Interviewer: The target is a GST C-terminal domain-containing protein from Coccinellidae.

Its sequence: MDSETVNYLNNVARFLKVEPGKIITDEDYLLRRTKNNSVTKGFINIILQFLDESQSEYCLKHNINAVINTQIWQWLEYCIVYAAQAKSHQSIHQILKELNAILKLKTYLVSNKLTIADIVLYYILYGLMCNLTPIEKEVYLNVSRWFDNIQQDGRIRQTNKLVNFSCNYIINSVASLHI

The starting minibinder: SLFEQSQEIVDQLEEVEEEFEEKYGDNASEAARREFERTVRGFQLQLKSVNDLHRDFQREARRRRRR

Here is the predicted structure of the unmutated complex.
Amino acid sequence: MDSETVNYLNNVARFLKVEPGKIITDEDYLLRRTKNNSVTKGFINIILQFLDESQSEYCLKHNINAVINTQIWQWLEYCIVYAAQAKSHQSIHQILKELNAILKLKTYLVSNKLTIADIVLYYILYGLMCNLTPIEKEVYLNVSRWFDNIQQDGRIRQTNKLVNFSCNYIINSVASLHI
Amino acid sequence: SLFEQSQEIVDQLEEVEEEFEEKYGDNASEAARREFERTVRGFQLQLKSVNDLHRDFQREARRRRRR
Repeated sequence: MDSETVNYLNNVARFLKVEPGKIITDEDYLLRRTKNNSVTKGFINIILQFLDESQSEYCLKHNINAVINTQIWQWLEYCIVYAAQAKSHQSIHQILKELNAILKLKTYLVSNKLTIADIVLYYILYGLMCNLTPIEKEVYLNVSRWFDNIQQDGRIRQTNKLVNFSCNYIINSVASLHI
Repeated sequence: SLFEQSQEIVDQLEEVEEEFEEKYGDNASEAARREFERTVRGFQLQLKSVNDLHRDFQREARRRRRR
């Protein structure tokens, strides 16, 4: 695990208004130490712990549907195992292709409702979405739509700048390549 | 791919839930609900197995590059 992963957890804690505690990264391990000297190991376990501490609407205990919670859990696995690890051009675009296909008929990742899965993935994708060209944003139209929708919530976005997905910006860039 | 395998399992889980809701709605007996919960738990174990396998591949790939 690297320092970017610690930053994602700090952003999630800030969104949930919970104390992040001390998060230590090793090459193979993430550890969270709280004031009570409890230790939690692993990206997903730390997020679940944040959710429990937050008592927010995003806490999985408020979702009594086990199928929905399983889907949220699986998306968190996708986040840490695939999305957060995509560093090469090829791996980044593979992630975007997969997400674009899944988001074609969905507003959110799970049950057409904003869940912690959308929020975590937003933080992981923020840097790469900043670096996409207008053409690439159009290629991954469903990811662009989803990301643009999430970023409008100032509680989620915090200090991040808005990534530009305006129709005129994208259309003008595509037109200039053809004529 | 491991991603495609996990999505197939999630799709099957959604289908099973849809069939359960279509058959019972809110009127499922306690026995029917326990059977559904066991089925969901079975899918969760399948997902864990796929995810653990992928984590092991990622960990081994990093070790090979580091020596």

Designer: All structures and binding outcomes here are computed, not measured.

Interviewer: The first candidate changes the binder's F to W at position 3. F3 rests against the target's Y78, Y82, E98 and I102. What happens?

Designer: Predicted affinity is lower. W3 keeps Y78 and Y82 but trades E98 and I102 for Q74 and W75, perhaps because the larger ring cannot settle in the same place. The starting design remains the template.

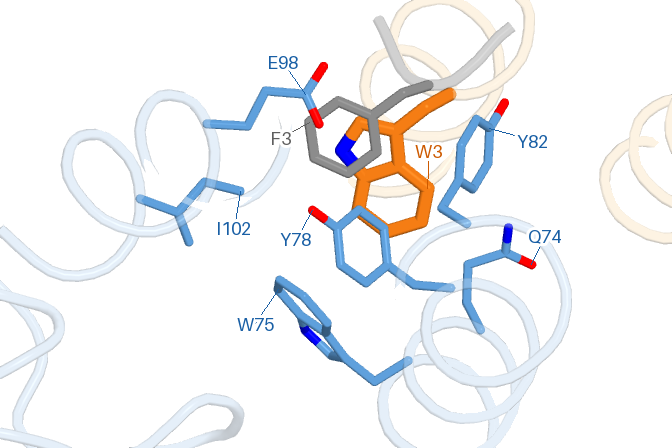
F to W at position 3 near target Y78, Y82 and I102, with the old side chain gray, the new orange and target residues blue. Only one of the repeated predictions is pictured each time, with dashes for its possible hydrogen bonds; the text follows the consensus of the predictions, so the two can differ.

Interviewer: Suppose that substitution comes with E to Q at position 17 and Q to H at position 44. E17 hydrogen-bonds to target N65 and touches V67, while Q44 hydrogen-bonds to target T70.

Designer: This is expected to be a stronger binder, and it becomes the template. W3 lies against target W75 and I102. Q17 adds hydrogen bonds to the backbone of A66 and V67, which an amide can donate and a carboxylate cannot. H44 keeps the T70 bond and reaches W73. Since W3 alone was unfavorable, one or both of its companions probably matter.

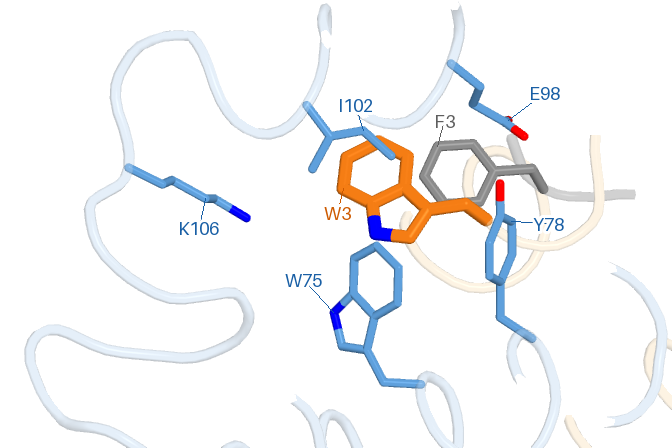
F to W at position 3 near target W75 and I102, with the old binder laid onto the new pose.

Interviewer: What about W to F at position 3, A to E at position 31 and H to Q at position 44? Two undo substitutions just described, and A31 has no steady target contact.

Designer: The modelled interaction gets weaker, so the template stays. F3 regains target Y78 and E98, but Q44 misses W73, and E31 finds no partner. Binder Q17 also loses its backbone bonds, suggesting that they depend on the rest of the interface.

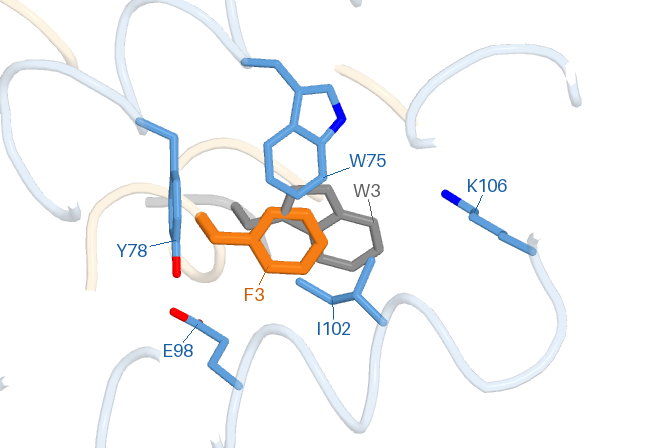
W to F at position 3 near target W75, Y78, E98 and I102.

Interviewer: Take V to L at position 10, L to Y at position 47 and R to V at position 55. V10 touches target Q71, L47 lies on W73 and Q74, and R55 forms a salt bridge with E77.

Designer: Predicted affinity is far lower, with no reliable binding pose, and we keep the template. The larger L10 and Y47 might crowd the target helix, and V55 cannot form a salt bridge, but their effects are inseparable.

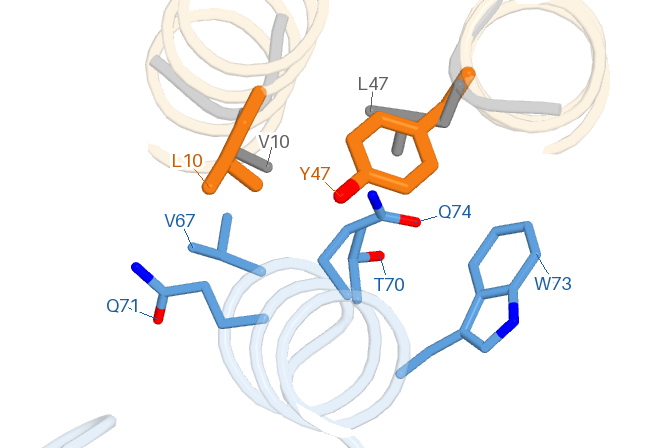
L to Y at position 47 and V to L at position 10, overlaid on the earlier pose near target Q71, W73 and Q74.

Interviewer: And S to K at position 1, L to V at position 2 and R to N at position 62? S1 hydrogen-bonds to target E98, L2 contacts E77 and Y82, and R62 grazes Q85.

Designer: The set is expected to reduce affinity sharply and is dropped. K1 and N62 have no lasting partners, and the shorter V2 only brushes target Y82. The binder's N-terminal end may have lost its hold.

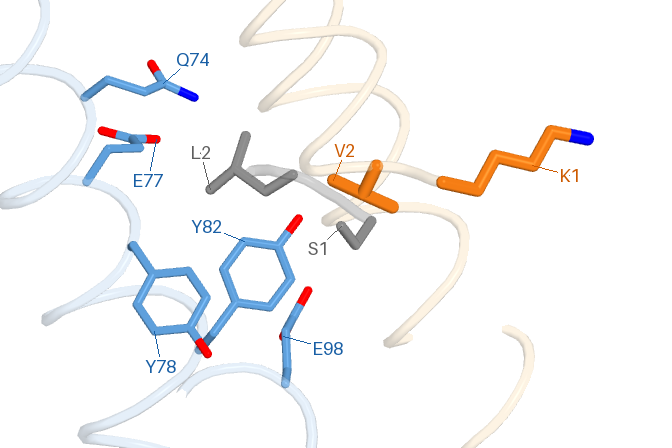
L to V at position 2 and S to K at position 1 near target E77, Y82 and E98.

Interviewer: Consider W to E at position 3, E to S at position 14 and H to D at position 44. The old residues meet the target at W75 and I102, at V67, and at T70 and W73, respectively.

Designer: This is expected to be a much weaker binder, and no dependable pose emerges. Replacing two rings with acids plausibly puts charge against nonpolar surfaces, though S14 could contribute too. The template stands.

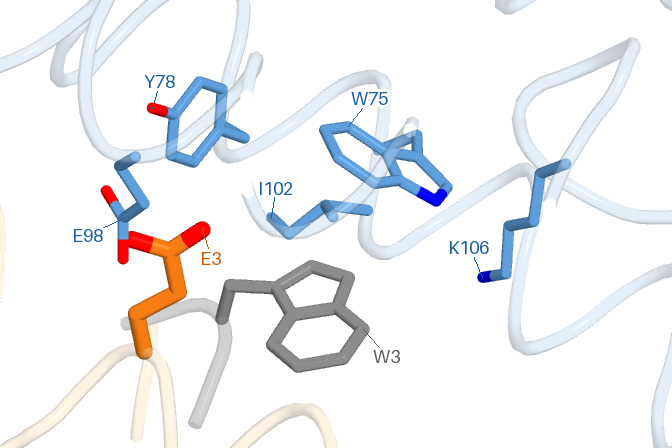
W to E at position 3, overlaid on the earlier pose near target W75 and I102.

Interviewer: How about N to Y at position 51, R to S at position 55 and Q to L at position 58? N51 hydrogen-bonds to target Q74, R55 pairs with E77, and Q58 bonds to the V81 backbone.

Designer: The modelled interaction gets much weaker, so none is kept. Y51 spreads over target E77, Y78 and V81, but S55 loses the salt bridge, L58 loses contact, and binder H54 leaves Y82. The bulky tyrosine may hold the helices apart, or the lost polar bonds may be responsible.

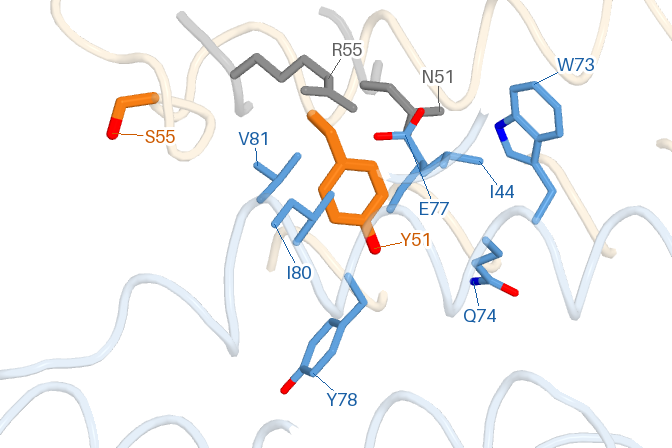
N to Y at position 51 and R to S at position 55 near target E77, Y78 and V81.

Interviewer: Another candidate has L to F at position 2, L to A at position 13 and V to F at position 40. L2 touches target E77 and Y82, L13 touches V67 and T70, and V40 touches A66.

Designer: These are expected to enhance affinity, giving a new template. F2 adds target Q74 and Y78, A13 retains only T70, and F40 covers A66 and V67. Binder S6 and Q7 gain hydrogen bonds to Q74. The rings probably bury more surface, with A13 perhaps making room for F40, but no substitution is isolated.

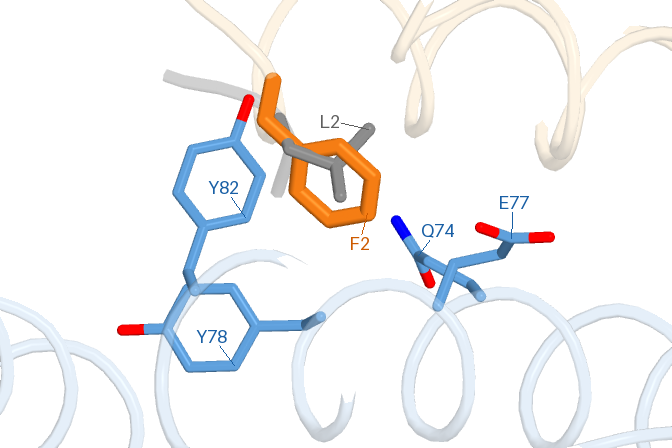
L to F at position 2 near target Q74, E77, Y78 and Y82.

Interviewer: What follows from S to V at position 6, F to R at position 40 and E to Q at position 60? S6 bonds to target Q74, F40 covers A66 and V67, and E60 has no regular partner.

Designer: They are predicted to be very harmful, leaving no trustworthy pose, and are discarded. Valine lacks serine's hydroxyl, and arginine would bring charge to a nonpolar patch. Either could explain it.

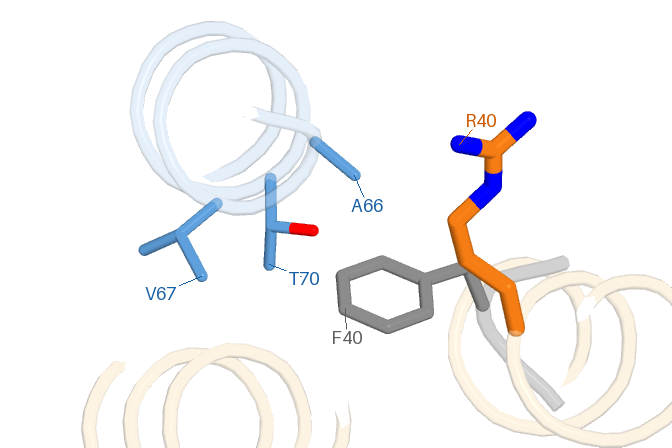
F to R at position 40, overlaid on the earlier pose near target A66 and V67.

Interviewer: Now V to T at position 10, H to R at position 54 and F to W at position 57. V10 sits against target Q71 and Q74, H54 meets V81, and F57 makes no steady target contact.

Designer: Predicted affinity is much lower, and the binder cannot be placed with confidence. T10 adds polarity, while R54 and W57 need more room, but without a pose the cause is unclear. The template is unchanged.

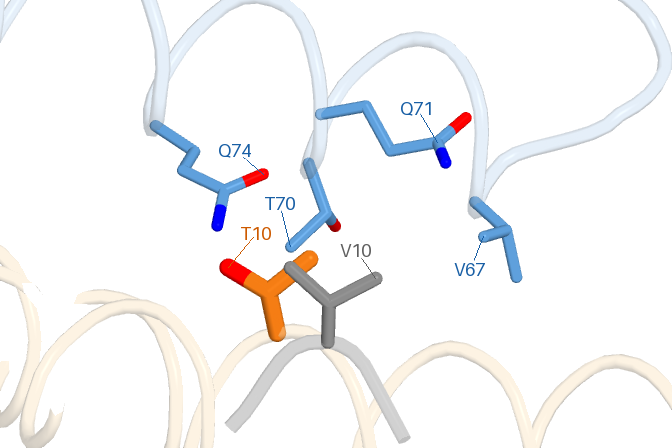
V to T at position 10, overlaid on the earlier pose near target Q71 and Q74.

Interviewer: What does K to M at position 48 do alone? K48 only skims target E77.

Designer: It is predicted to be harmless, with affinity about the same, and is not adopted. M48 leans on target W73, while binder Q17 loses its bond to the V67 backbone. The gain and loss may cancel.

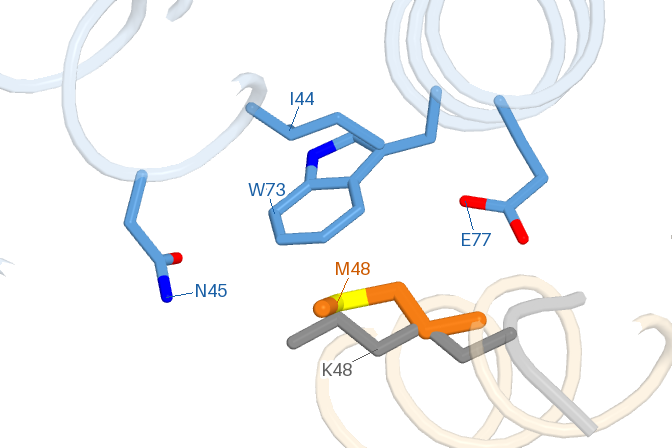
K to M at position 48 near target W73 and E77.

Interviewer: And N to G at position 51? In this template, N51 hydrogen-bonds to target E77 and Y82 and touches V81.

Designer: Predicted affinity is higher, and this becomes the template. G51 hardly contacts the target, but binder H54 now hydrogen-bonds to Y82, and Q58 settles against that ring. Removing the side chain probably lets its neighbors fit better, outweighing the lost bonds and glycine's usual cost in a helix. That would also fit the earlier result with tyrosine here.

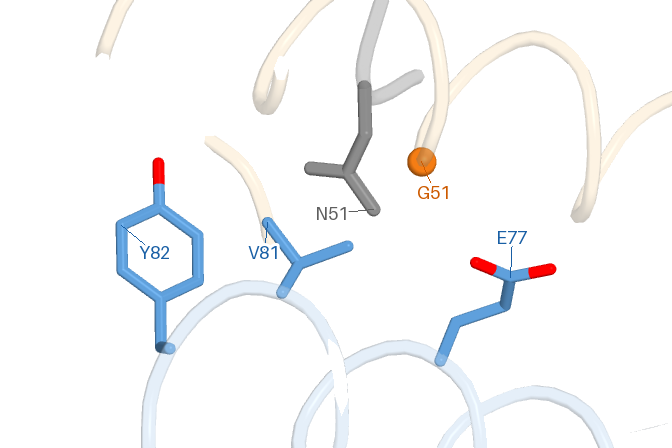
N to G at position 51 near target E77, V81 and Y82.

Interviewer: Take F to L at position 2, H to N at position 44 and R to M at position 55. F2 contacts target E77, Y78 and Y82. H44 touches N69 and hydrogen-bonds to T70 and W73, while R55 grazes I80 and V81.

Designer: The modelled interaction gets weaker, and the template holds. M55 gains packing on target M1, I80 and V81, but L2 shifts to V81 and Y82, and N44 merely touches W73. Losing the two rings and the histidine's bonds likely outweighs that gain.

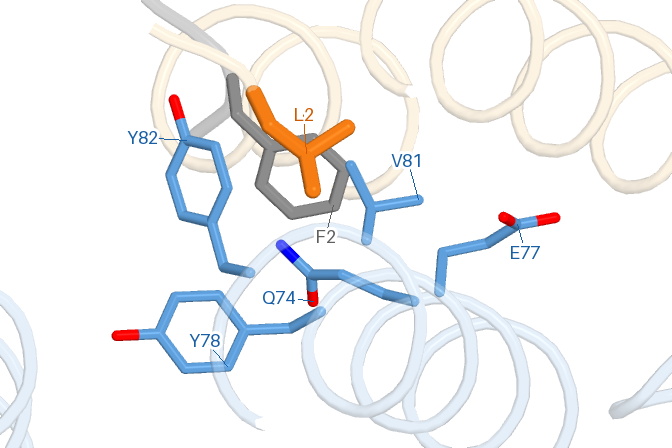
F to L at position 2 near target E77, Y78, V81 and Y82.

Interviewer: What about E to Q at position 14, F to E at position 40 and H to F at position 54? E14 touches target V67, F40 covers A66 and V67, and H54 bonds to Y82.

Designer: This is expected to be a weaker binder and is set aside. Q14 still touches target V67, while E40 leaves it and bonds to N69. F54 meets Y82 but cannot hydrogen-bond. Binder Q17 also loses bonds to N65 and V67, and H44 its bond to T70, so a disturbed polar network is a plausible cause.

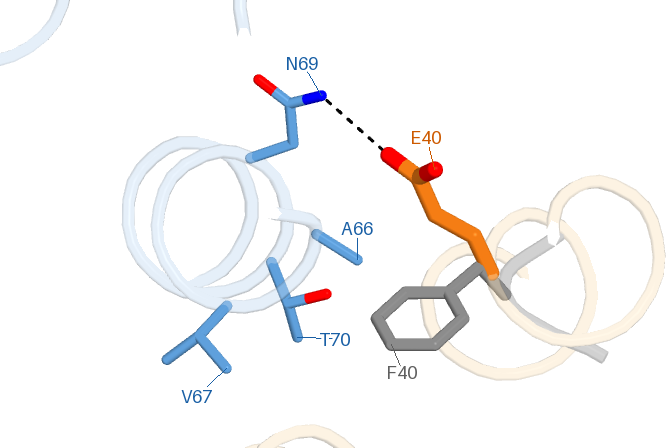
F to E at position 40 near target A66, V67 and N69.

Interviewer: And E to L at position 14, F to Y at position 40 and L to M at position 47? Positions 14 and 40 start as before, and L47 lies across target T70, W73 and Q74.

Designer: They are predicted to be harmful, so the template stays. L14 and Y40 preserve their contacts, but M47 loses target T70, and the same bonds from binder Q17 and H44 disappear. Even modest changes in shape may unsettle this region.

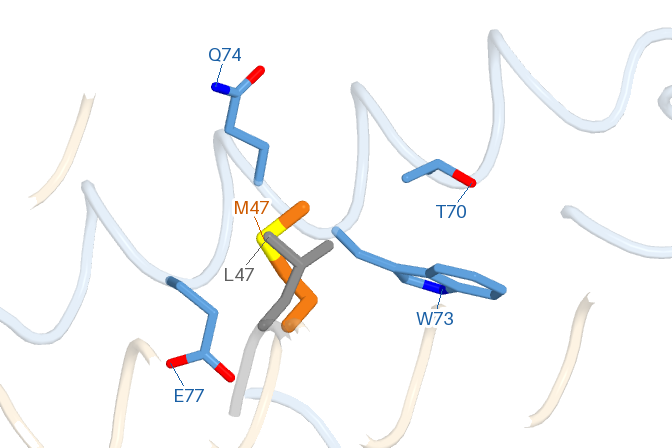
L to M at position 47 near target T70, W73 and Q74.

Interviewer: Which design is best overall?

Designer: The template carrying F2, W3, A13, Q17, F40, H44 and G51. It has a confidently modelled interface and is expected to be a much stronger binder than the start.

Its sequence: SFWEQSQEIVDQAEEVQEEFEEKYGDNASEAARREFERTFRGFHLQLKSVGDLHRDFQREARRRRRR

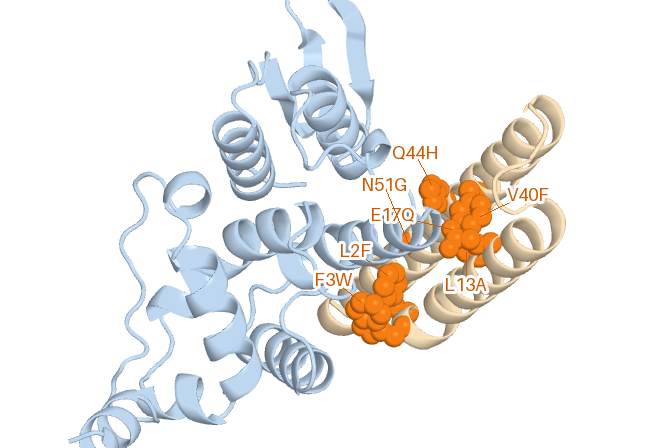
The final complex, with the target pale blue, the binder pale orange and side chains that differ from the start as orange spheres.

Interviewer: What does this target want from a binder?

Designer: The predictions favor aromatic rings at binder positions 2 and 3, against target W75, Y78, Y82 and I102, although tryptophan at 3 helped only in combination. They favor phenylalanine at 40 over target A66 and V67, with the aliphatic V10, A13 and L47 lining the same target helix.

Polar binder residues complete the fit: Q17 bonds to target N65 and the nearby backbone, H44 to T70 and W73, S6 and Q7 to Q74, H54 to Y82, and Q58 to the V81 backbone, while R59 pairs with D28. At position 51, glycine is preferred, the only gain traced to a single substitution.

The predictions argue against charged replacements for the rings at 3, 40 and 44, bulk at 51, and changes that disrupt the bonds of Q17 and H44. Those warnings come from grouped substitutions, so each is an inference.